# Binder design against AlgF

The target is the alginate biosynthesis protein AlgF from Rhodobacterales.

Target sequence: MISLEFRILCIAVAFWAASSALAQDNSLYTEAASDDASFVRFVGFQGGTLASFAGKTFDLSLVDAGAYIPVSSSTLEDVPAGRFQTVLRKVDGSVVTVVEAARNRQTKVFLFLINTTQQPLELRLADNSATVIEAVPSGESGQRGVNPVSVSLGVFAQGADNPLGAFDVQLQRGQNLSFVATEQGIELIENSFGPVAK

Starting minibinder sequence: DALARYRRLDRRIREFLREVRALDSSAWRALSSEEKAAILDEKENQLAALLEEAGETGMPSVPYVFDMSFAVFRKIARRLR

Structure prediction before any mutation:
């Protein structure tokens, strides 16, 4: 069921065309994030419908797994506008929050390495021929803007010759990927956004 | 002032995406695959330019607008091919 706020916003934004009013299911792009938005995603939260972050409760049943939730920074404790964060629940039930590298205004493909392990990690070509994201310390993230590409990438412990996980990727503009590392392995997530949190 | 510019650019981007979707016509369907691809490539470059302008505003929502706009464009382009 579409909320009244969404319906009003879609009508106002789509004041272009009767087609927007006729569709009922307005485009994916139906609600603008607030001007002070921040972005949080929850990874590894199985079966749960509620999660807490920065003093606010989020209903994860409303969001595809791993999607960033846009939320006004004014409704959160100590989160500045524009910040991206990954909240990860490990298999042992512990929760780790990673403040991600600041986004810039680039229109390239972005690769992100989110390191929740206890050792420094880096992103390299899978054949170990070049480093793409330099060593990322435990509990931190790194990023690299690349042109659209078809390539094999691996996450390596610093100094290792073999990857902890390797992936063939095929990227287009606006397709951003996160390599989320835990002690259990590497999860590859295509970055996406869920509905604006209320 | 940056906020006002950002809001105008966001509206322009949304209008641009509607214009791309509206290419679906009998004239469009008569084009060759190569002609369609060339036009869609040009439209993608135009979208990228608008998004770079939006990025110059420094507004916190810009990464969201980038990702959503390209996702919508890819969906439209898939239908147009």
């Amino acid at each position: 069921m579409i909320s009244l706020e969404f319906r009003i916003l879609c009508i106002a934004v789509a004041f272009w065309a009767a087609s927007s009013a006729l569709a009922q299911d307005n485009s994916l792009y139906t609600e603008a994030a607030s001007d002070d938005a921040s972005f949080v995603r929850f990874v590894g939260f199985q079966g749960g419908t509620l999660a807490s972050f920065a003093g606010k409760t989020f209903d994860l049943s409303l969001v595809d797994a791993g999607a960033y939730i846009p939320v006004s920074s004014s409704t959160l404790e100590d989160v500045p506008a524009g910040r991206f964060q990954t909240v990860l629940r490990k298999v042992d039930g512990s929760v780790v929050t990673v403040v991600e590298a600041a986004r810039n205004r680039q229109t390239k493909v972005f690769l992100f390495l989110i390191n929740t392990t206890q050792q420094p990690l880096e992103l390299r070509l899978a054949d170990n021929s070049a480093t793409v994201i330099e060593a990322v310390p435990s509990g931190e993230s790194g990023q690299r803007g690349v042109n659209p590409v078809s390539v094999s990438l691996g996450v390596f412990a610093q100094g290792a010759d073999n990857p902890l996980g390797a992936f063939d990727v095929q990227l287009q503009r606006g397709q951003n990927l996160s390599f989320v590392a835990t002690e259990q392995g590497i999860e590859l997530i295509e970055n996406s956004f869920g509905p604006v949190a209320k | 002032d940056a906020l006002a510019r950002y809001r105008r650019l966001d509206r322009r981007i949304r209008e641009f995406l509607r214009e791309v979707r509206a290419l679906d016509s009998s004239a469009w369907r008569a084009l060759s695959s190569e002609e369609k691809a060339a036009i869609l490539d040009e439209k993608e470059n135009q979208l990228a330019a608008l998004l770079e302008e939006a990025g110059e505003t420094g507004m916190p929502s810009v990464p969201y607008v980038f990702d959503m706009s390209f996702a919508v464009f890819r969906k439209i382009a898939r239908r147009l091919r």

Every structure and binding outcome described here is a computational prediction, not a measurement.

## Round 1: Y64V and S69V

Both replacements are in the binder's helix 4. Y64 lies against target A33, F39, P70 and F193 and hydrogen-bonds to the E31 backbone, while S69 hydrogen-bonds to target Y29. The variant is predicted to bind worse, and the starting sequence remains the parent. No reliable binding arrangement emerges. Valine probably cannot fill the tyrosine's space, though S69V may contribute.

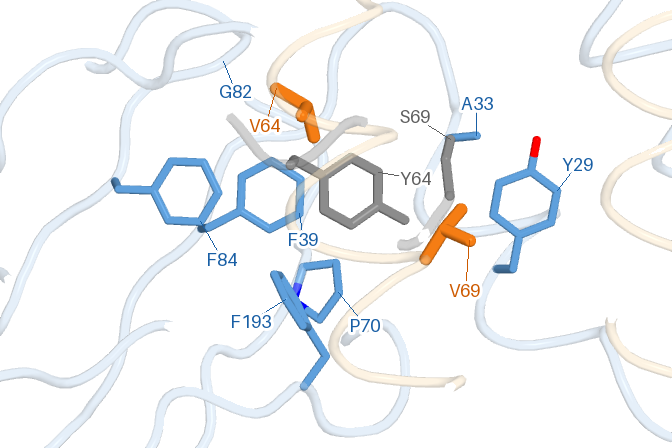
Y64V and S69V near target Y29, F39, P70 and F193, with old side chains gray, new ones orange and target residues blue. Dashes in these pictures mark polar contacts in a single prediction; only those that persist from model to model count as bonds in the text.

## Round 2: M68L

M68, in helix 4, rests against target Y29. With leucine, predicted binding is essentially unchanged, and the replacement is dropped. L68 only grazes target S27, and binder R14, Y64 and S69 lose their hydrogen bonds to the target's Y29–E31 stretch, suggesting that these bonds matter little.

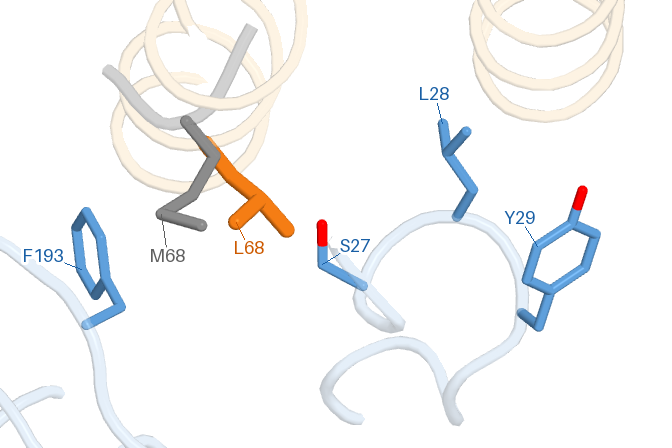
M68L with target S27, L28, Y29 and F193.

## Round 3: D10E, A54L and M68Q

D10 in helix 1 hydrogen-bonds to target Y29, which M68 also touches, and A54 in helix 3 has no lasting target contact. The variant is a comparable predicted binder and is set aside. E10 keeps the hydrogen bond, L54 stays clear of the target, and Q68 meets target Y29 and F193. Position 68 seems to tolerate polar and nonpolar side chains.

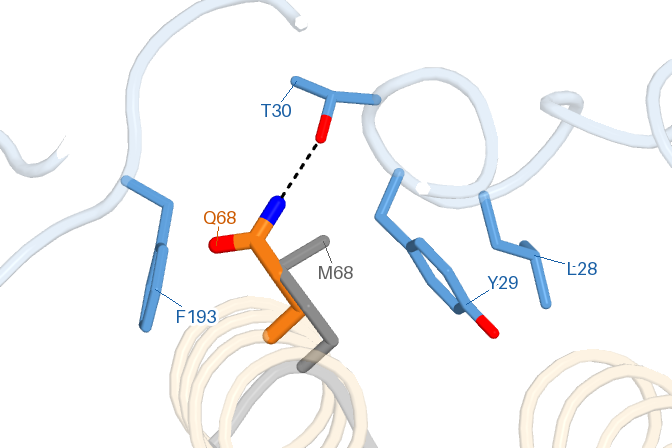
M68Q with target L28, Y29, T30 and F193.

## Round 4: L3I, L51F and D67E

L3 in helix 1 touches target D35, while L51 in helix 3 makes no regular contact. D67 in helix 4 hydrogen-bonds to target N176 and lies against F193. The set is expected neither to help nor to hurt, so the parent sequence stands. In a shifted pose, E67 adds a salt bridge to target R103, while I3 and F51 only brush D35 and T107. Any benefit from the bridge may be offset by the other replacements.

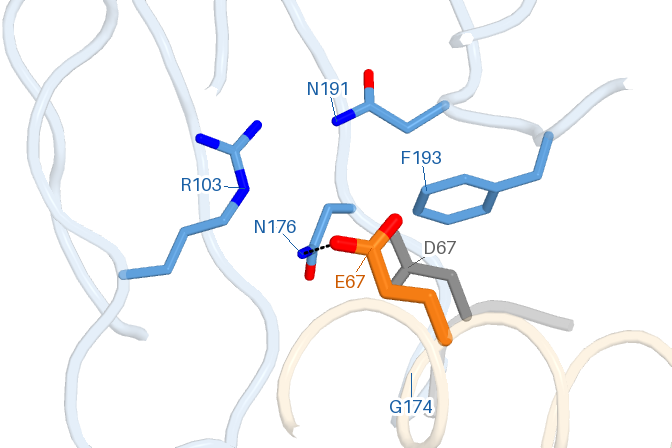
D67E with target R103, N176, N191 and F193.

## Round 5: G55D

G55, in helix 3, makes faint contact with target R105. Aspartate leaves predicted binding about where it was and is not kept. The binder shifts and D55 forms a salt bridge with R105, which may only repay the cost of stripping water from the two charges.

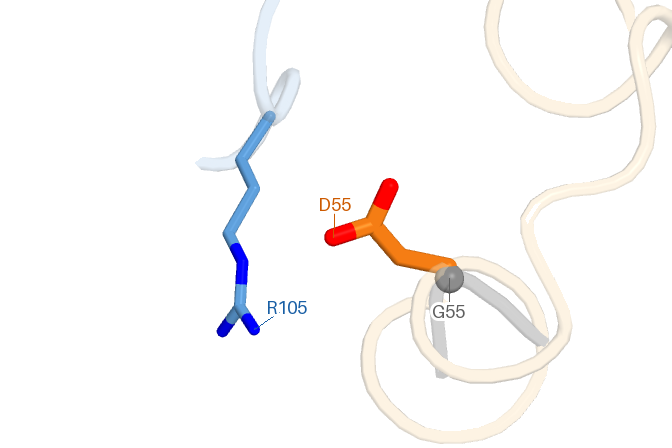
G55D beside target R105, with the old binder overlaid on the new pose.

## Round 6: S61D

S61, in helix 4, hydrogen-bonds to the backbone of target S34. This replacement is predicted to weaken binding and is discarded. The pose moves, leaving D61 in loose contact with target A33, S34, A37 and F39. A larger, charged side chain probably fits poorly among these mostly nonpolar residues and near the acidic D35.

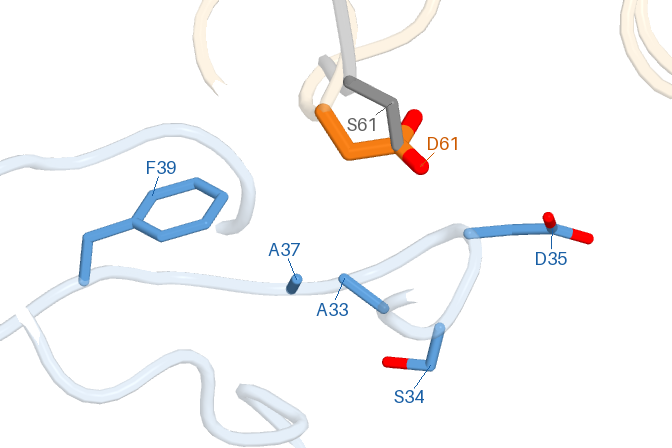
S61D with target A33, S34, D35, A37 and F39.

## Round 7: P60V and F66V

P60, in the loop before helix 4, touches target A81, and F66, in that helix, leans on target Q106 and T107. There is no clear predicted gain or loss, and the parent sequence stays. V60 reaches target D36 and G82 as well as A81. V66 nearly loses contact, but binder F70 now meets T107, so a ring at 66 seems dispensable.

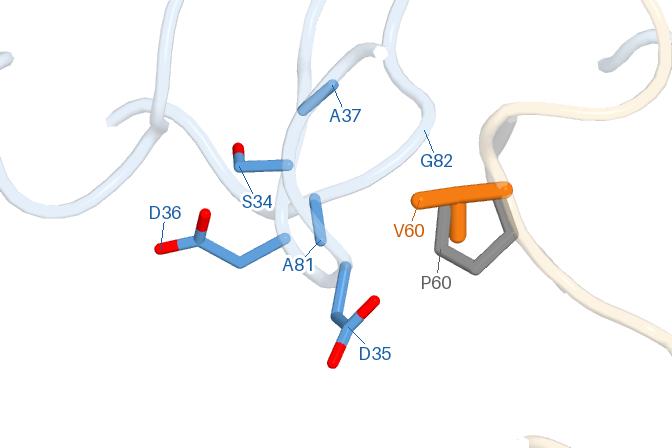
P60V with target D36, A81 and G82.

## Round 8: S61F, V65E and R74K

In helix 4, S61 bonds to the target S34 backbone and V65 skims target Y29. R74 touches target Q172 and hydrogen-bonds to the R173 backbone. The result is a large predicted loss, and nothing carries forward. The model cannot place the binder with confidence. Crowding at 61 would agree with round 6, but the effects cannot be separated.

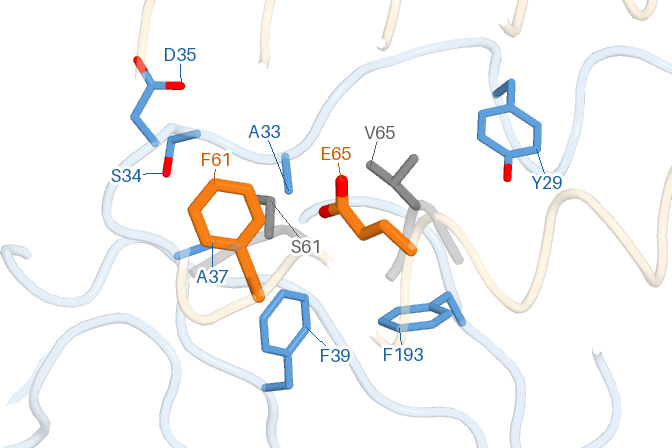
S61F and V65E near target Y29, S34, F39 and F193.

## Round 9: F66P

F66 sits within helix 4, against target Q106 and T107. The proline variant is predicted to bind far worse and is rejected. No dependable complex appears. Since valine was tolerated here, the likely cause lies in the backbone: proline lacks the amide hydrogen a helix needs and may distort this central contact helix.

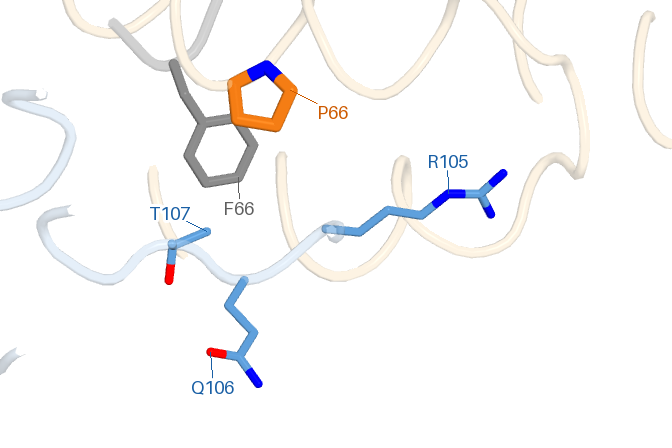
F66P near target R105, Q106 and T107.

## Round 10: K43A, A54L and M59H

K43 and A54 lie in helix 3 and M59 in the following loop, none in sustained contact with the target. The variant is a better predicted binder and becomes the parent sequence, with all three replacements.

H59 rests against target D35 and hydrogen-bonds to its backbone, while A43 and L54 remain off the interface. The pose shifts: binder R74 bonds to the target G174 backbone, and S61 and Y64 lose their bonds to the target backbone. Histidine is a plausible source of the gain, though it is not tested alone.

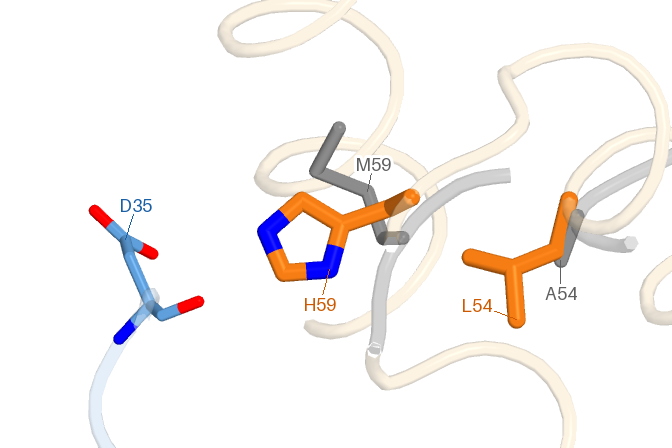
M59H and A54L, with target D35.

## Round 11: P60G, F66Q and R74F

In the new parent sequence, P60 touches target A81 and F66 covers target R105 to T107. R74 contacts target G174 and Q175 and forms a salt bridge with E190. These replacements are expected to hurt and are not retained.

G60 only grazes target G82, and Q66 keeps Q106. In a shifted pose, F74 lies against target R173 and G174, which binder F70 no longer touches. The new ring may displace F70, or glycine may loosen the loop.

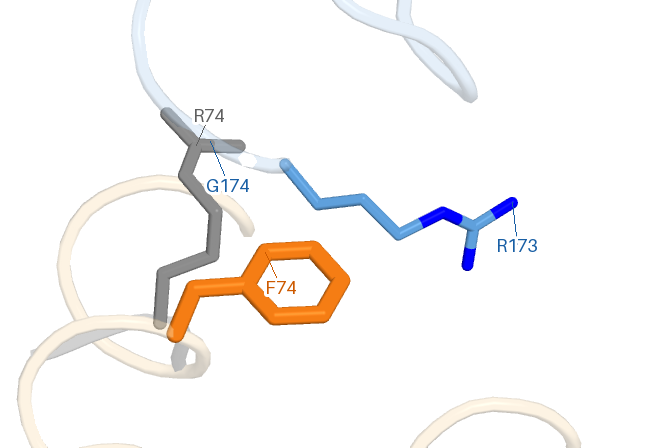
R74F with target R173 and G174, the old binder overlaid on the new pose.

## Round 12: R74M

R74 hydrogen-bonds to the target G174 backbone, touches Q175 and pairs with E190. Methionine is predicted to strengthen binding and joins the parent sequence. M74 settles against target R173 and G174, giving up those polar bonds, and binder D67 loses its bond to target N176. A flexible, uncharged chain probably suits this loop better than a positive charge close to R173.

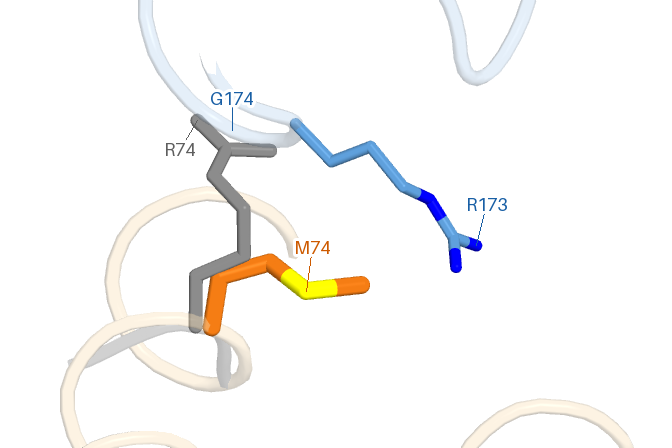
R74M with target R173 and G174, the old binder overlaid on the new pose.

## Round 13: R21E and M74R

R21 in helix 1 lightly touches target D25, and M74 rests on target R173 and G174. The pair is a predicted loss, so the parent sequence is unchanged. The pose shifts, E21 brushes target Y29, and R74 recovers its bonds to G174 and E190. This agrees with round 12 in favoring methionine, although R21E may add to the loss.

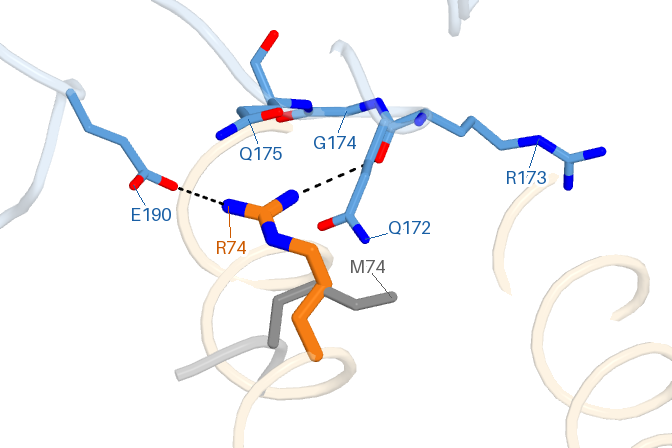
M74R with target Q172, R173, G174, Q175 and E190.

## Round 14: L31F and D67R

L31 is in a binder loop with no stable target contact, while D67 lies against target F193. This variant is a much poorer predicted binder and is dropped. F31 stays off the interface. The binder moves, and R67 contacts target F84, Q106, F112, N176 and F193. A positive charge among aromatic rings and near target R103 is probably costly despite the added contact.

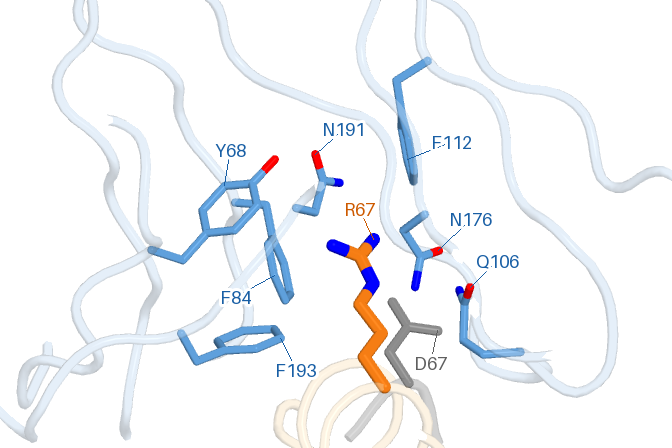
D67R with target F84, Q106, F112, N176 and F193.

## Round 15: D67L, F70N and V72I

Along helix 4, D67 touches target F193, F70 spans target T107, R173 and G174, and V72 meets target Y29. The combination is predicted to weaken binding greatly and is not kept.

In an altered pose, L67 contacts target F84, N176 and F193, I72 keeps Y29, and N70 retains only a slight touch on G174. Losing the broad ring at 70 and losing the acid at 67 are both plausible causes.

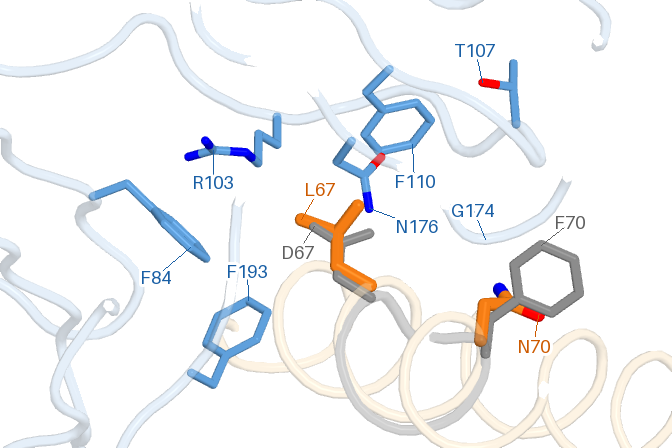
D67L and F70N with target F84, T107, G174, N176 and F193.

## Round 16: F66I and D67E

At this point F66 leans on target R105 and D67 on target F193. The variant is predicted to bind better, and both replacements enter the parent sequence.

I66 only skims target Q106 and T107. E67 forms a salt bridge with target R103, hydrogen-bonds to N176 and N191, and keeps F193. Glutamate's extra methylene probably brings the acid within reach of these partners. However, D67E brought no net predicted gain in round 4, so the benefit may depend on I66 or on the other replacements present.

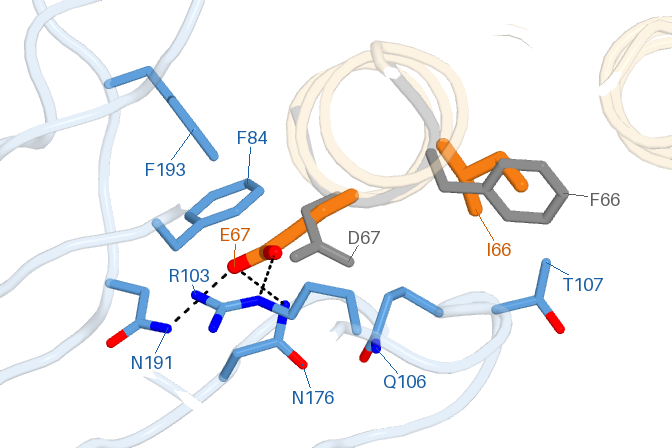
D67E and F66I with target R103, Q106, T107, N176, N191 and F193.

## Round 17: S25T, G55A and M74L

S25, in a loop, and G55, in helix 3, have no persistent target contact, while M74 lies against target R173 and G174. Predicted binding holds about level, and the parent sequence is retained. T25 grazes target V13 and A17, and A55 grazes R105. L74 contacts target Q172, G174 and Q175, suggesting that another aliphatic side chain can serve here.

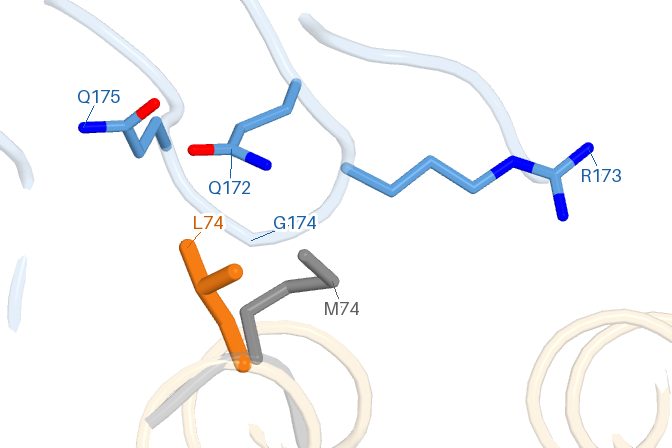
M74L with target Q172 to Q175, the old binder overlaid on the new pose.

## What the predictions favor

The best design comes from round 16 and carries K43A, A54L, M59H, F66I, D67E and R74M. It is predicted to bind far better than the start, with a confidently modelled interface.

Final sequence: DALARYRRLDRRIREFLREVRALDSSAWRALSSEEKAAILDEAENQLAALLEELGETGHPSVPYVIEMSFAVFMKIARRLR

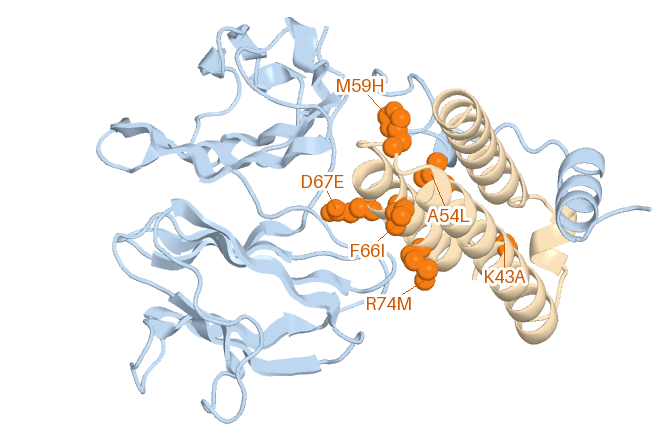
The final complex, with the target pale blue, the binder pale orange and side chains that differ from the start as orange spheres.

The binder's helix 4 carries most of the interface. The predictions favor keeping the aromatic Y64 against target F39, P70 and F193, and F70 against target T107, R173 and G174. They favor glutamate at 67, facing target R103, N176 and N191, and an uncharged aliphatic chain such as methionine at 74. Binder H59 and R7 hold target D35, while E44 pairs with target R173. Positions 66 and 68 tolerate some variety.

The clearest things to avoid are proline at 66, aspartate at 61 and arginine at 74. Mixed rounds also argue, less directly, against bulk at 61, smaller side chains at 64 and 70, and arginine or leucine at 67. An added salt bridge does not by itself ensure a predicted gain.